# A minibinder against the thioesterase PaaI

The binder covered a surface of the Myxococcota acyl-coenzyme A thioesterase PaaI made of an extended N-terminal segment, neighboring helices and a connecting loop.

Target sequence: MKLGIETLRDPTRVLDMWKSLSAKTFGKQLFARAISLAVPYTGSISPLVLELEAGRAKVQMRDRWGVRNHLRCVHAVALMNLGEAVTGLAVMSLLPPGARGIVRELAMEYVKKARGTITGDAQVQIPEGPGTHEFEVTGELRNSIGEVVARVRARWRIDVPEAGVANAETGAAAAS

Starting binder, 73 residues: DDYKDAEFLMYFDFILKDGKPAFVFVYALKDGKRALAVLLDKKTGKVLKKVDLDMKEFLDAINDDDLRNRIFN

Predicted starting complex, target first:
Amino acid sequence: MKLGIETLRDPTRVLDMWKSLSAKTFGKQLFARAISLAVPYTGSISPLVLELEAGRAKVQMRDRWGVRNHLRCVHAVALMNLGEAVTGLAVMSLLPPGARGIVRELAMEYVKKARGTITGDAQVQIPEGPGTHEFEVTGELRNSIGEVVARVRARWRIDVPEAGVANAETGAAAAS
Amino acid sequence: DDYKDAEFLMYFDFILKDGKPAFVFVYALKDGKRALAVLLDKKTGKVLKKVDLDMKEFLDAINDDDLRNRIFN
């Protein structure tokens, strides 16, 4: 089965796309570029997904001119963009078919100046079953020597339909 | 056919400068060193263009509207 860019616009299909591409030569890089086409704002930090599995994501951002502040450190908003991406991917990897979700709150604690390549790591378990659920996911952003430079928290709301009921109106809210 | 060793990666929608809808099918060649992009007319399925380029250049072009348009238009 051939996967198109529309697969990424359905948050419940994101893990399927990753599984299709990640083992292929340059597949991770292509996955990153596909995210950037589907969600241009997320693409502004040029994220590279290193790992994605049910409930866990690891995403990397390089220190480049387009993400720096006036002090030549990684901009606080670029760090938040990475934090939203890694926590969002972790959540989306667990969404059952037809589910939709939005971020209700994003918060980041800035622990130290960020320079160089930054890697975000997030893990989550989400409530199961049909209905509306709210939960929190956390992640840590680390520099190349493993030091935490920031911690992210995201509060999500998801709506999981009963079997056979489609969510036709709602777009994916990954990193809203 | 002429690209027997090509490995399909993905496809995406693309609108040509004349407004015609197209598909771009992307393949890896030469162990991923090269990319083949095959542009098809969405209505007829006719191959409009084939572009064979360095994979790293292709990946860069995806995020650059001007370069993407030059390669696929």

The binder's first strand ran along target K2 to E6 and reached the nonpolar L30 and A34, while its helix lay against target F26, Q29, R33 and L37. All structures and outcomes here were computed predictions, not laboratory measurements. Each variant was made from the running best, initially the starting binder, and compared with it.

## The first strand and its surroundings

The first variant combined F8→W and Y11→M. F8 had contacted target K2 and K24, and Y11 had paired its backbone with target L3 and I5. What these changes produced was weaker predicted binding. The variant could not be placed reliably on the target, and neither change could be blamed alone.

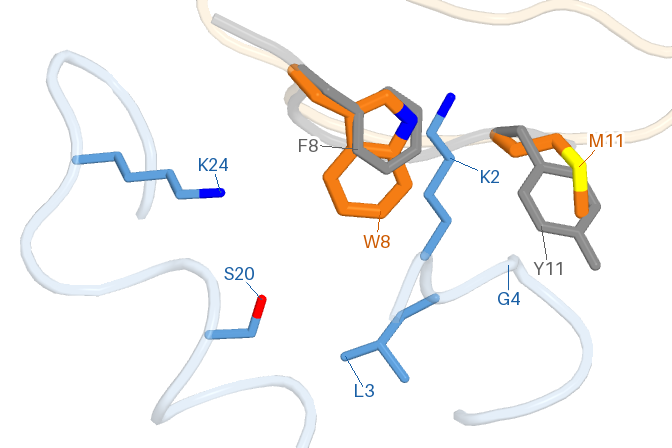
F8→W and Y11→M overlaid on the earlier pose near target K2, L3, G4 and K24, with old side chains gray, new ones orange and target residues blue. Each close-up shows one of several predicted models, with close polar atoms joined by dashes; the discussion ignores those that don't recur across predictions.

G32→W altered a binder loop that grazed target T25 and F26. Predicted affinity afterward was reduced. No dependable pose emerged; the loop may have lacked room for an indole ring.

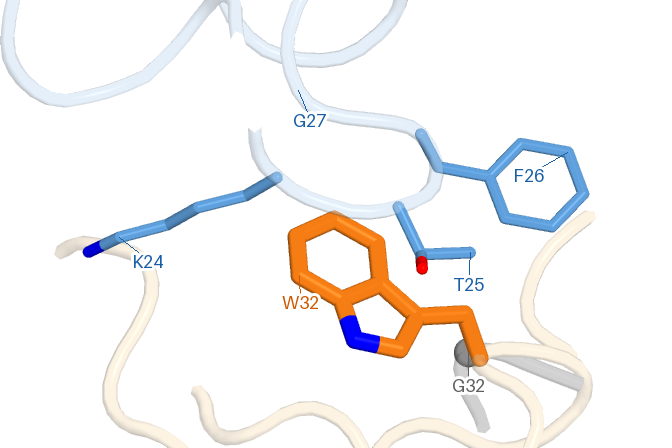
G32→W overlaid on the earlier pose near target T25 and F26.

G32→I put a branched side chain at the same spot beside target T25 and F26. With this change, binding was expected to be poorer. Placement was again uncertain, and the two substitutions together suggested a need for glycine's small size or backbone freedom.

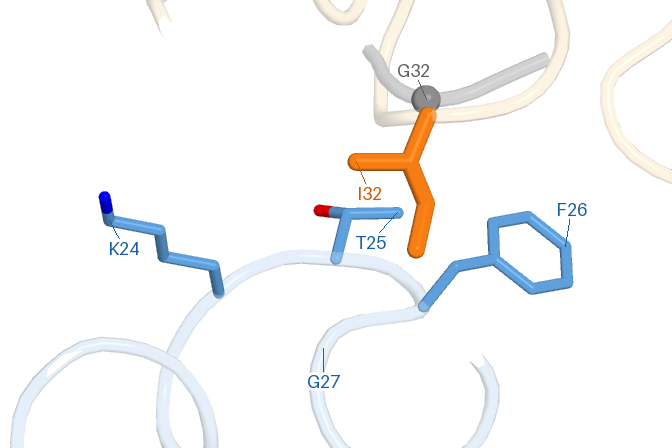
G32→I overlaid on the earlier pose near target T25 and F26.

F8→Y added a hydroxyl to the ring against target K2, while N63→T replaced a helix residue that brushed target R33 and S36. The pair left the binder's modelled hold far tighter, and both were carried forward. Y8 kept the old contacts and added a hydrogen bond to the backbone of target L3, T63 packed against target S36, and binder M10 reached target G4. Either change could have supplied the gain.

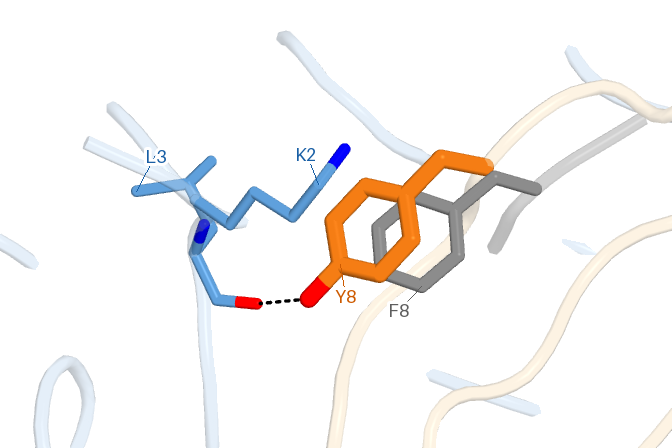
F8→Y beside target K2 and L3.

F12→K and F25→D replaced two rings with charges. F12 had rested on target I5, L30, A34 and L37, and F25 on target K2. When these were introduced, the prediction showed much looser binding. No trustworthy pose remained, plausibly because a charged group is costly to bury against a nonpolar patch.

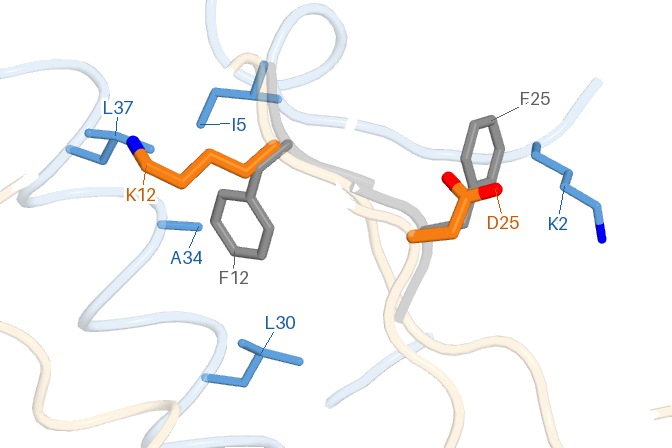
F12→K and F25→D overlaid on the earlier pose near target K2, I5, L30, A34 and L37.

E7→K reversed a charge that formed a salt bridge with target K24, and Y8→F removed the hydroxyl bonded to target L3. In silico, affinity declined sharply relative to the running best. The new contacts were uncertain, but repulsion from target K24 and the missing hydrogen bond were both plausible causes.

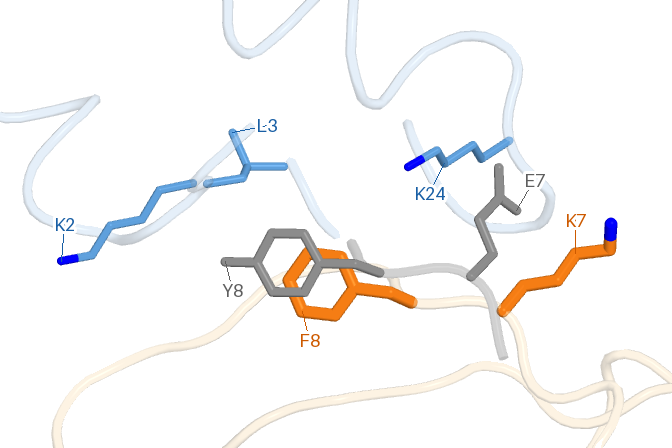
E7→K and Y8→F near target K2, L3 and K24.

## The charged rim and the helix

K56→Q and D60→E altered the binder's helix, where K56 lay against target F26 and D60 formed a salt bridge with target R33. The result was weaker predicted binding. Both new residues only skimmed their partners, and a new hydrogen bond from binder T63 to target R33 apparently did not compensate. Keeping the negative charge had not preserved the bridge.

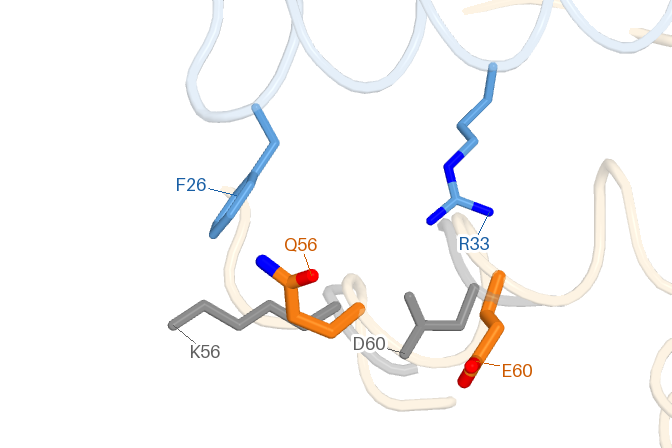
K56→Q and D60→E beside target F26 and R33.

F23→R changed a second-strand residue with no lasting target contact. Computed affinity afterward was improved, and this variant became the running best. R23 formed a salt bridge with target E6, which probably suited its long, positive side chain. Binder Y11 lost its hydrogen bond to that glutamate and binder D13 sat near its like charge, but both gained packing against target I5.

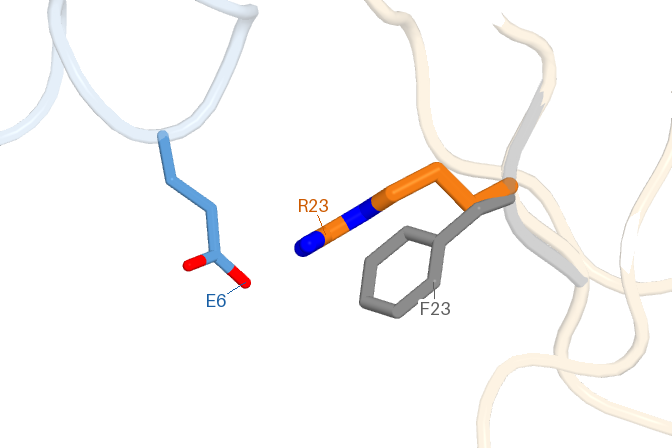
F23→R beside target E6.

D31→H changed a loop residue that grazed target T25, and I62→W enlarged one lying against target R33 and L37. With both made, binding was expected to be much poorer. The new residues kept the same partners, so the contacts did not explain the loss.

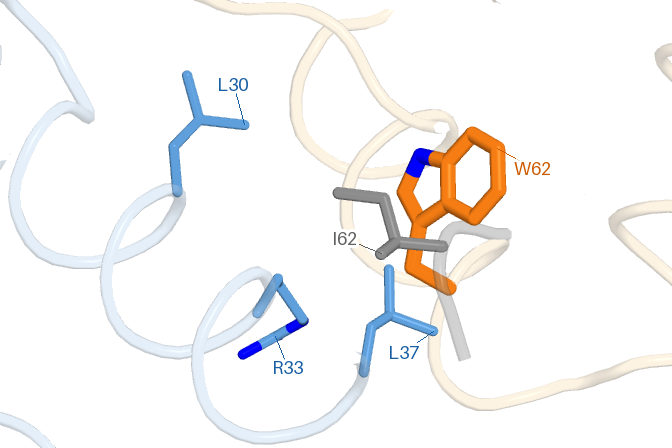
I62→W beside target L30, R33 and L37.

K42→E reversed a loop charge paired with target E6, while F58→M replaced a ring in light contact with target L30. These left the predicted hold looser than that of the running best. Neither new residue kept a stable contact, and binder M10, Y11 and F12 each lost some packing. Trading a salt bridge for like charges probably contributed.

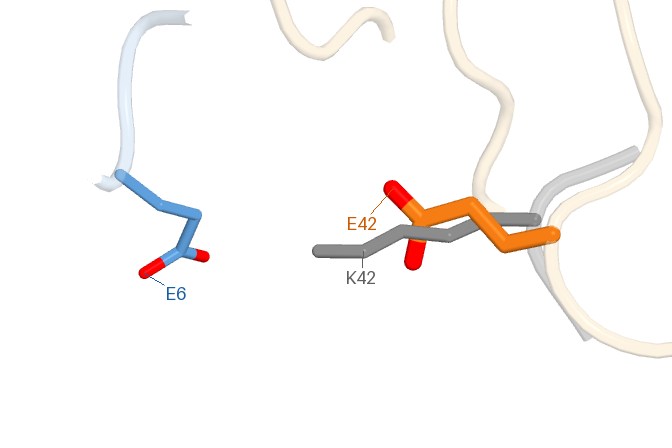
K42→E near target E6.

## The strand pairing

Y11→Q removed a ring from the residue that lay along target K2 through E6 and shared backbone hydrogen bonds with target L3 and I5. With this single change introduced, the model showed much looser binding. No reliable pose was found. Glutamine can make the same backbone bonds, so tyrosine's broad side chain probably helped hold the pairing in place.

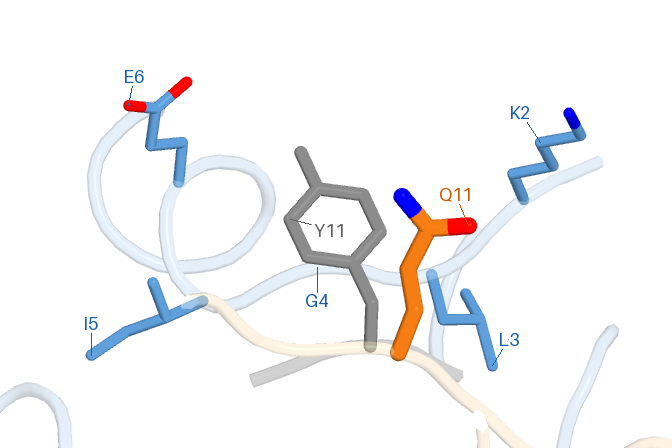
Y11→Q beside target K2 through E6.

Y11→V changed the same residue along the target's N-terminal segment, together with G32→I near target T25 and F26. Computed affinity fell far below that of the running best. The binder's position was unresolved. G32→I had already hurt alone, but the larger loss suggested that valine, although suited to strands, could not replace the ring.

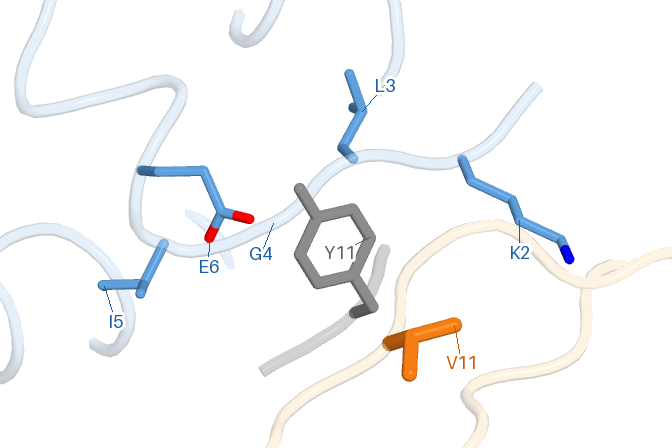
Y11→V beside target K2 through E6.

Y8→I and L9→V changed neighbors on the first strand. Y8 had contacted target K2, L3 and K24, and L9 target K24 and L30. What they produced was much weaker predicted binding. I8 now faced target L21, K24 and L30, while V9 met target K2 and paired with the backbone of target L3. This exchange of partners suggested a slipped strand, and binder M10 and Y11 also lost packing.

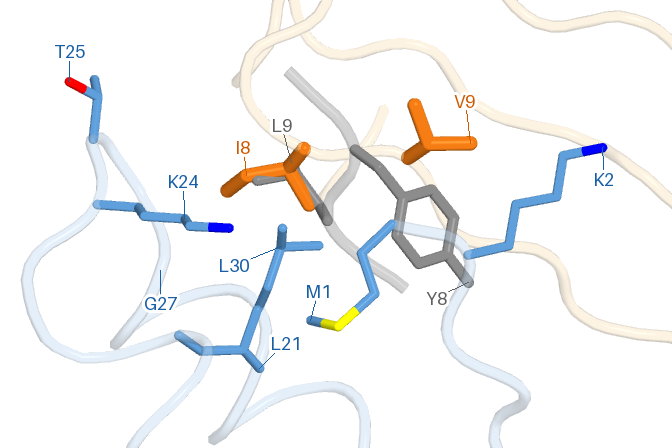
Y8→I and L9→V among target K2, L21, K24 and L30.

## The wider sheet and the helix face

L40→K and D52→K placed lysines on the third and fourth strands, where neither old residue had a persistent target contact. Predicted affinity afterward was improved, and both changes joined the running best. Neither lysine engaged the target, and binder L59 lost its packing against target F26, so the contacts left the gain unexplained.

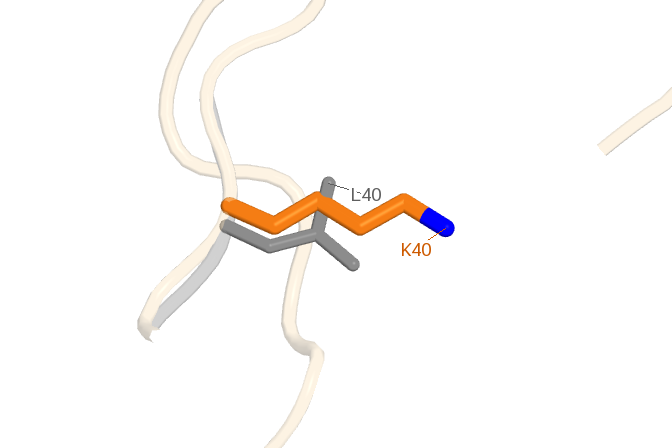
L40→K, with no target residue close enough to be drawn.

E7→D shortened a side chain resting on target K24, and Y11→N removed the ring along target K2 through E6. With these made, binding was expected to be far poorer. D7 lost touch with the target, while N11 kept the backbone hydrogen bonds but none of the packing. Despite a new bond from binder Y27 to target K2, the result fitted the idea that pairing needed side-chain support.

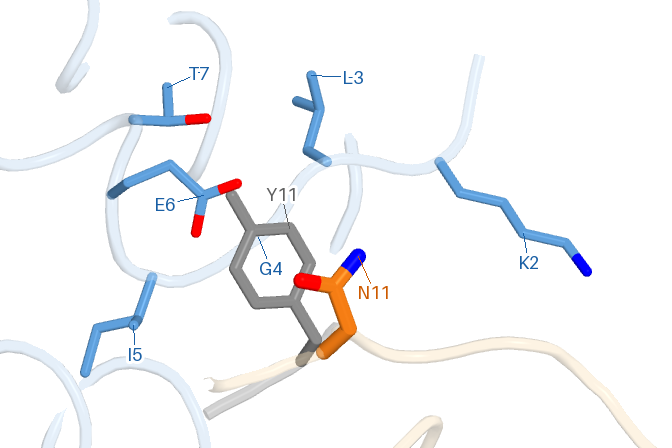
Y11→N beside target K2 through T7.

M55→D put a charge where methionine met target F26, and I62→L reshaped the side chain against target R33 and L37. Together they left the modelled hold looser. D55 still met target F26, joined by binder A28 and F58, but a carboxylate probably suited that ring poorly. L62 traded target L37 for L30, and binder T63 lost target S36.

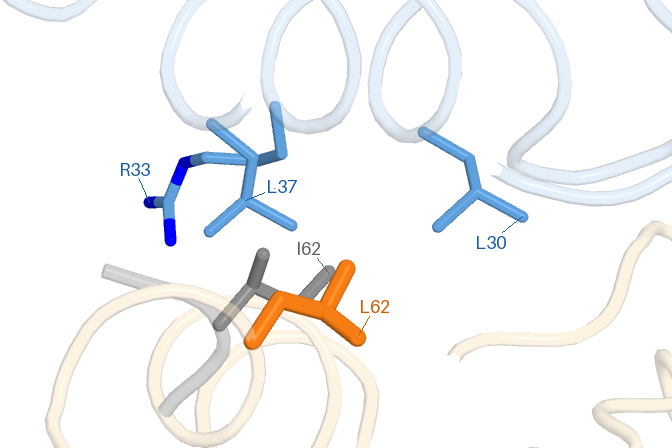
I62→L beside target L30, R33 and L37.

Y27→Q replaced a ring that brushed target K2, and M55→I put a branched side chain against target F26. Once both were introduced, the prediction showed much looser binding. Q27 made no lasting contact, whereas I55 stayed on target F26. Some contacts formed elsewhere, but binder E7 lost target K24 and binder Y8 lost its hydrogen bonds to target L3 and K24, suggesting that the first strand had shifted.

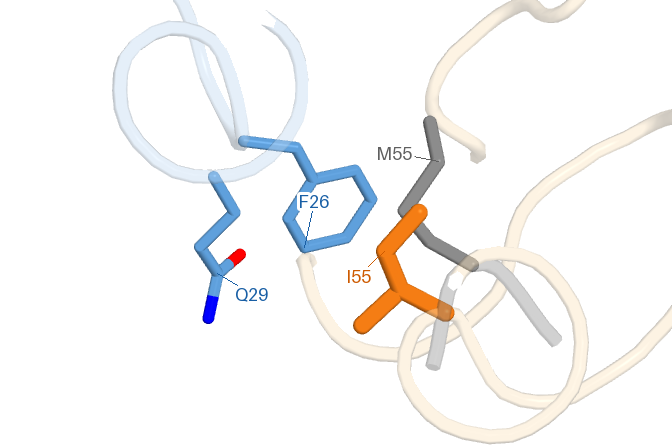
M55→I beside target F26 and Q29.

## The whole interface

The best design carried F8→Y, F23→R, L40→K, D52→K and N63→T. It was predicted to bind far better than the start, with a confidently modelled interface.

Final sequence: DDYKDAEYLMYFDFILKDGKPARVFVYALKDGKRALAVLKDKKTGKVLKKVKLDMKEFLDAITDDDLRNRIFN

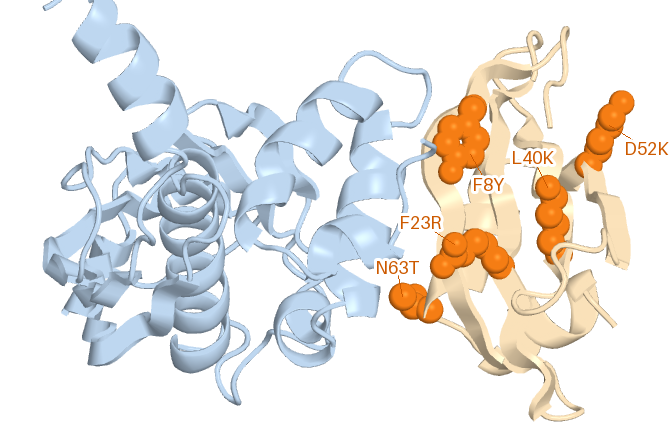
The final complex, with the target pale blue, the binder pale orange and side chains that differ from the start as orange spheres.

The predictions favored a binder strand paired with target L3 and I5 and supported by its side chains: Y11 for broad packing, Y8 for a ring with a hydrogen-bonding tip, and nonpolar L9, M10 and F12 around target L30. On the binder's helix, they favored M55 against target F26, L59 and I62 along target R33, D60 for its salt bridge to that arginine, and T63 against target S36.

Positive charge suited the area around target E6, although only binder K42, and not R23, showed a salt bridge in the final model. The predictions disfavored bulk at binder G32, nonaromatic replacements for Y11, and variants that reversed salt-bridging charges or put charges on nonpolar contacts. Only the preferences at positions 11, 23 and 32 rested on single changes; the others were inferred from paired changes and modelled contacts.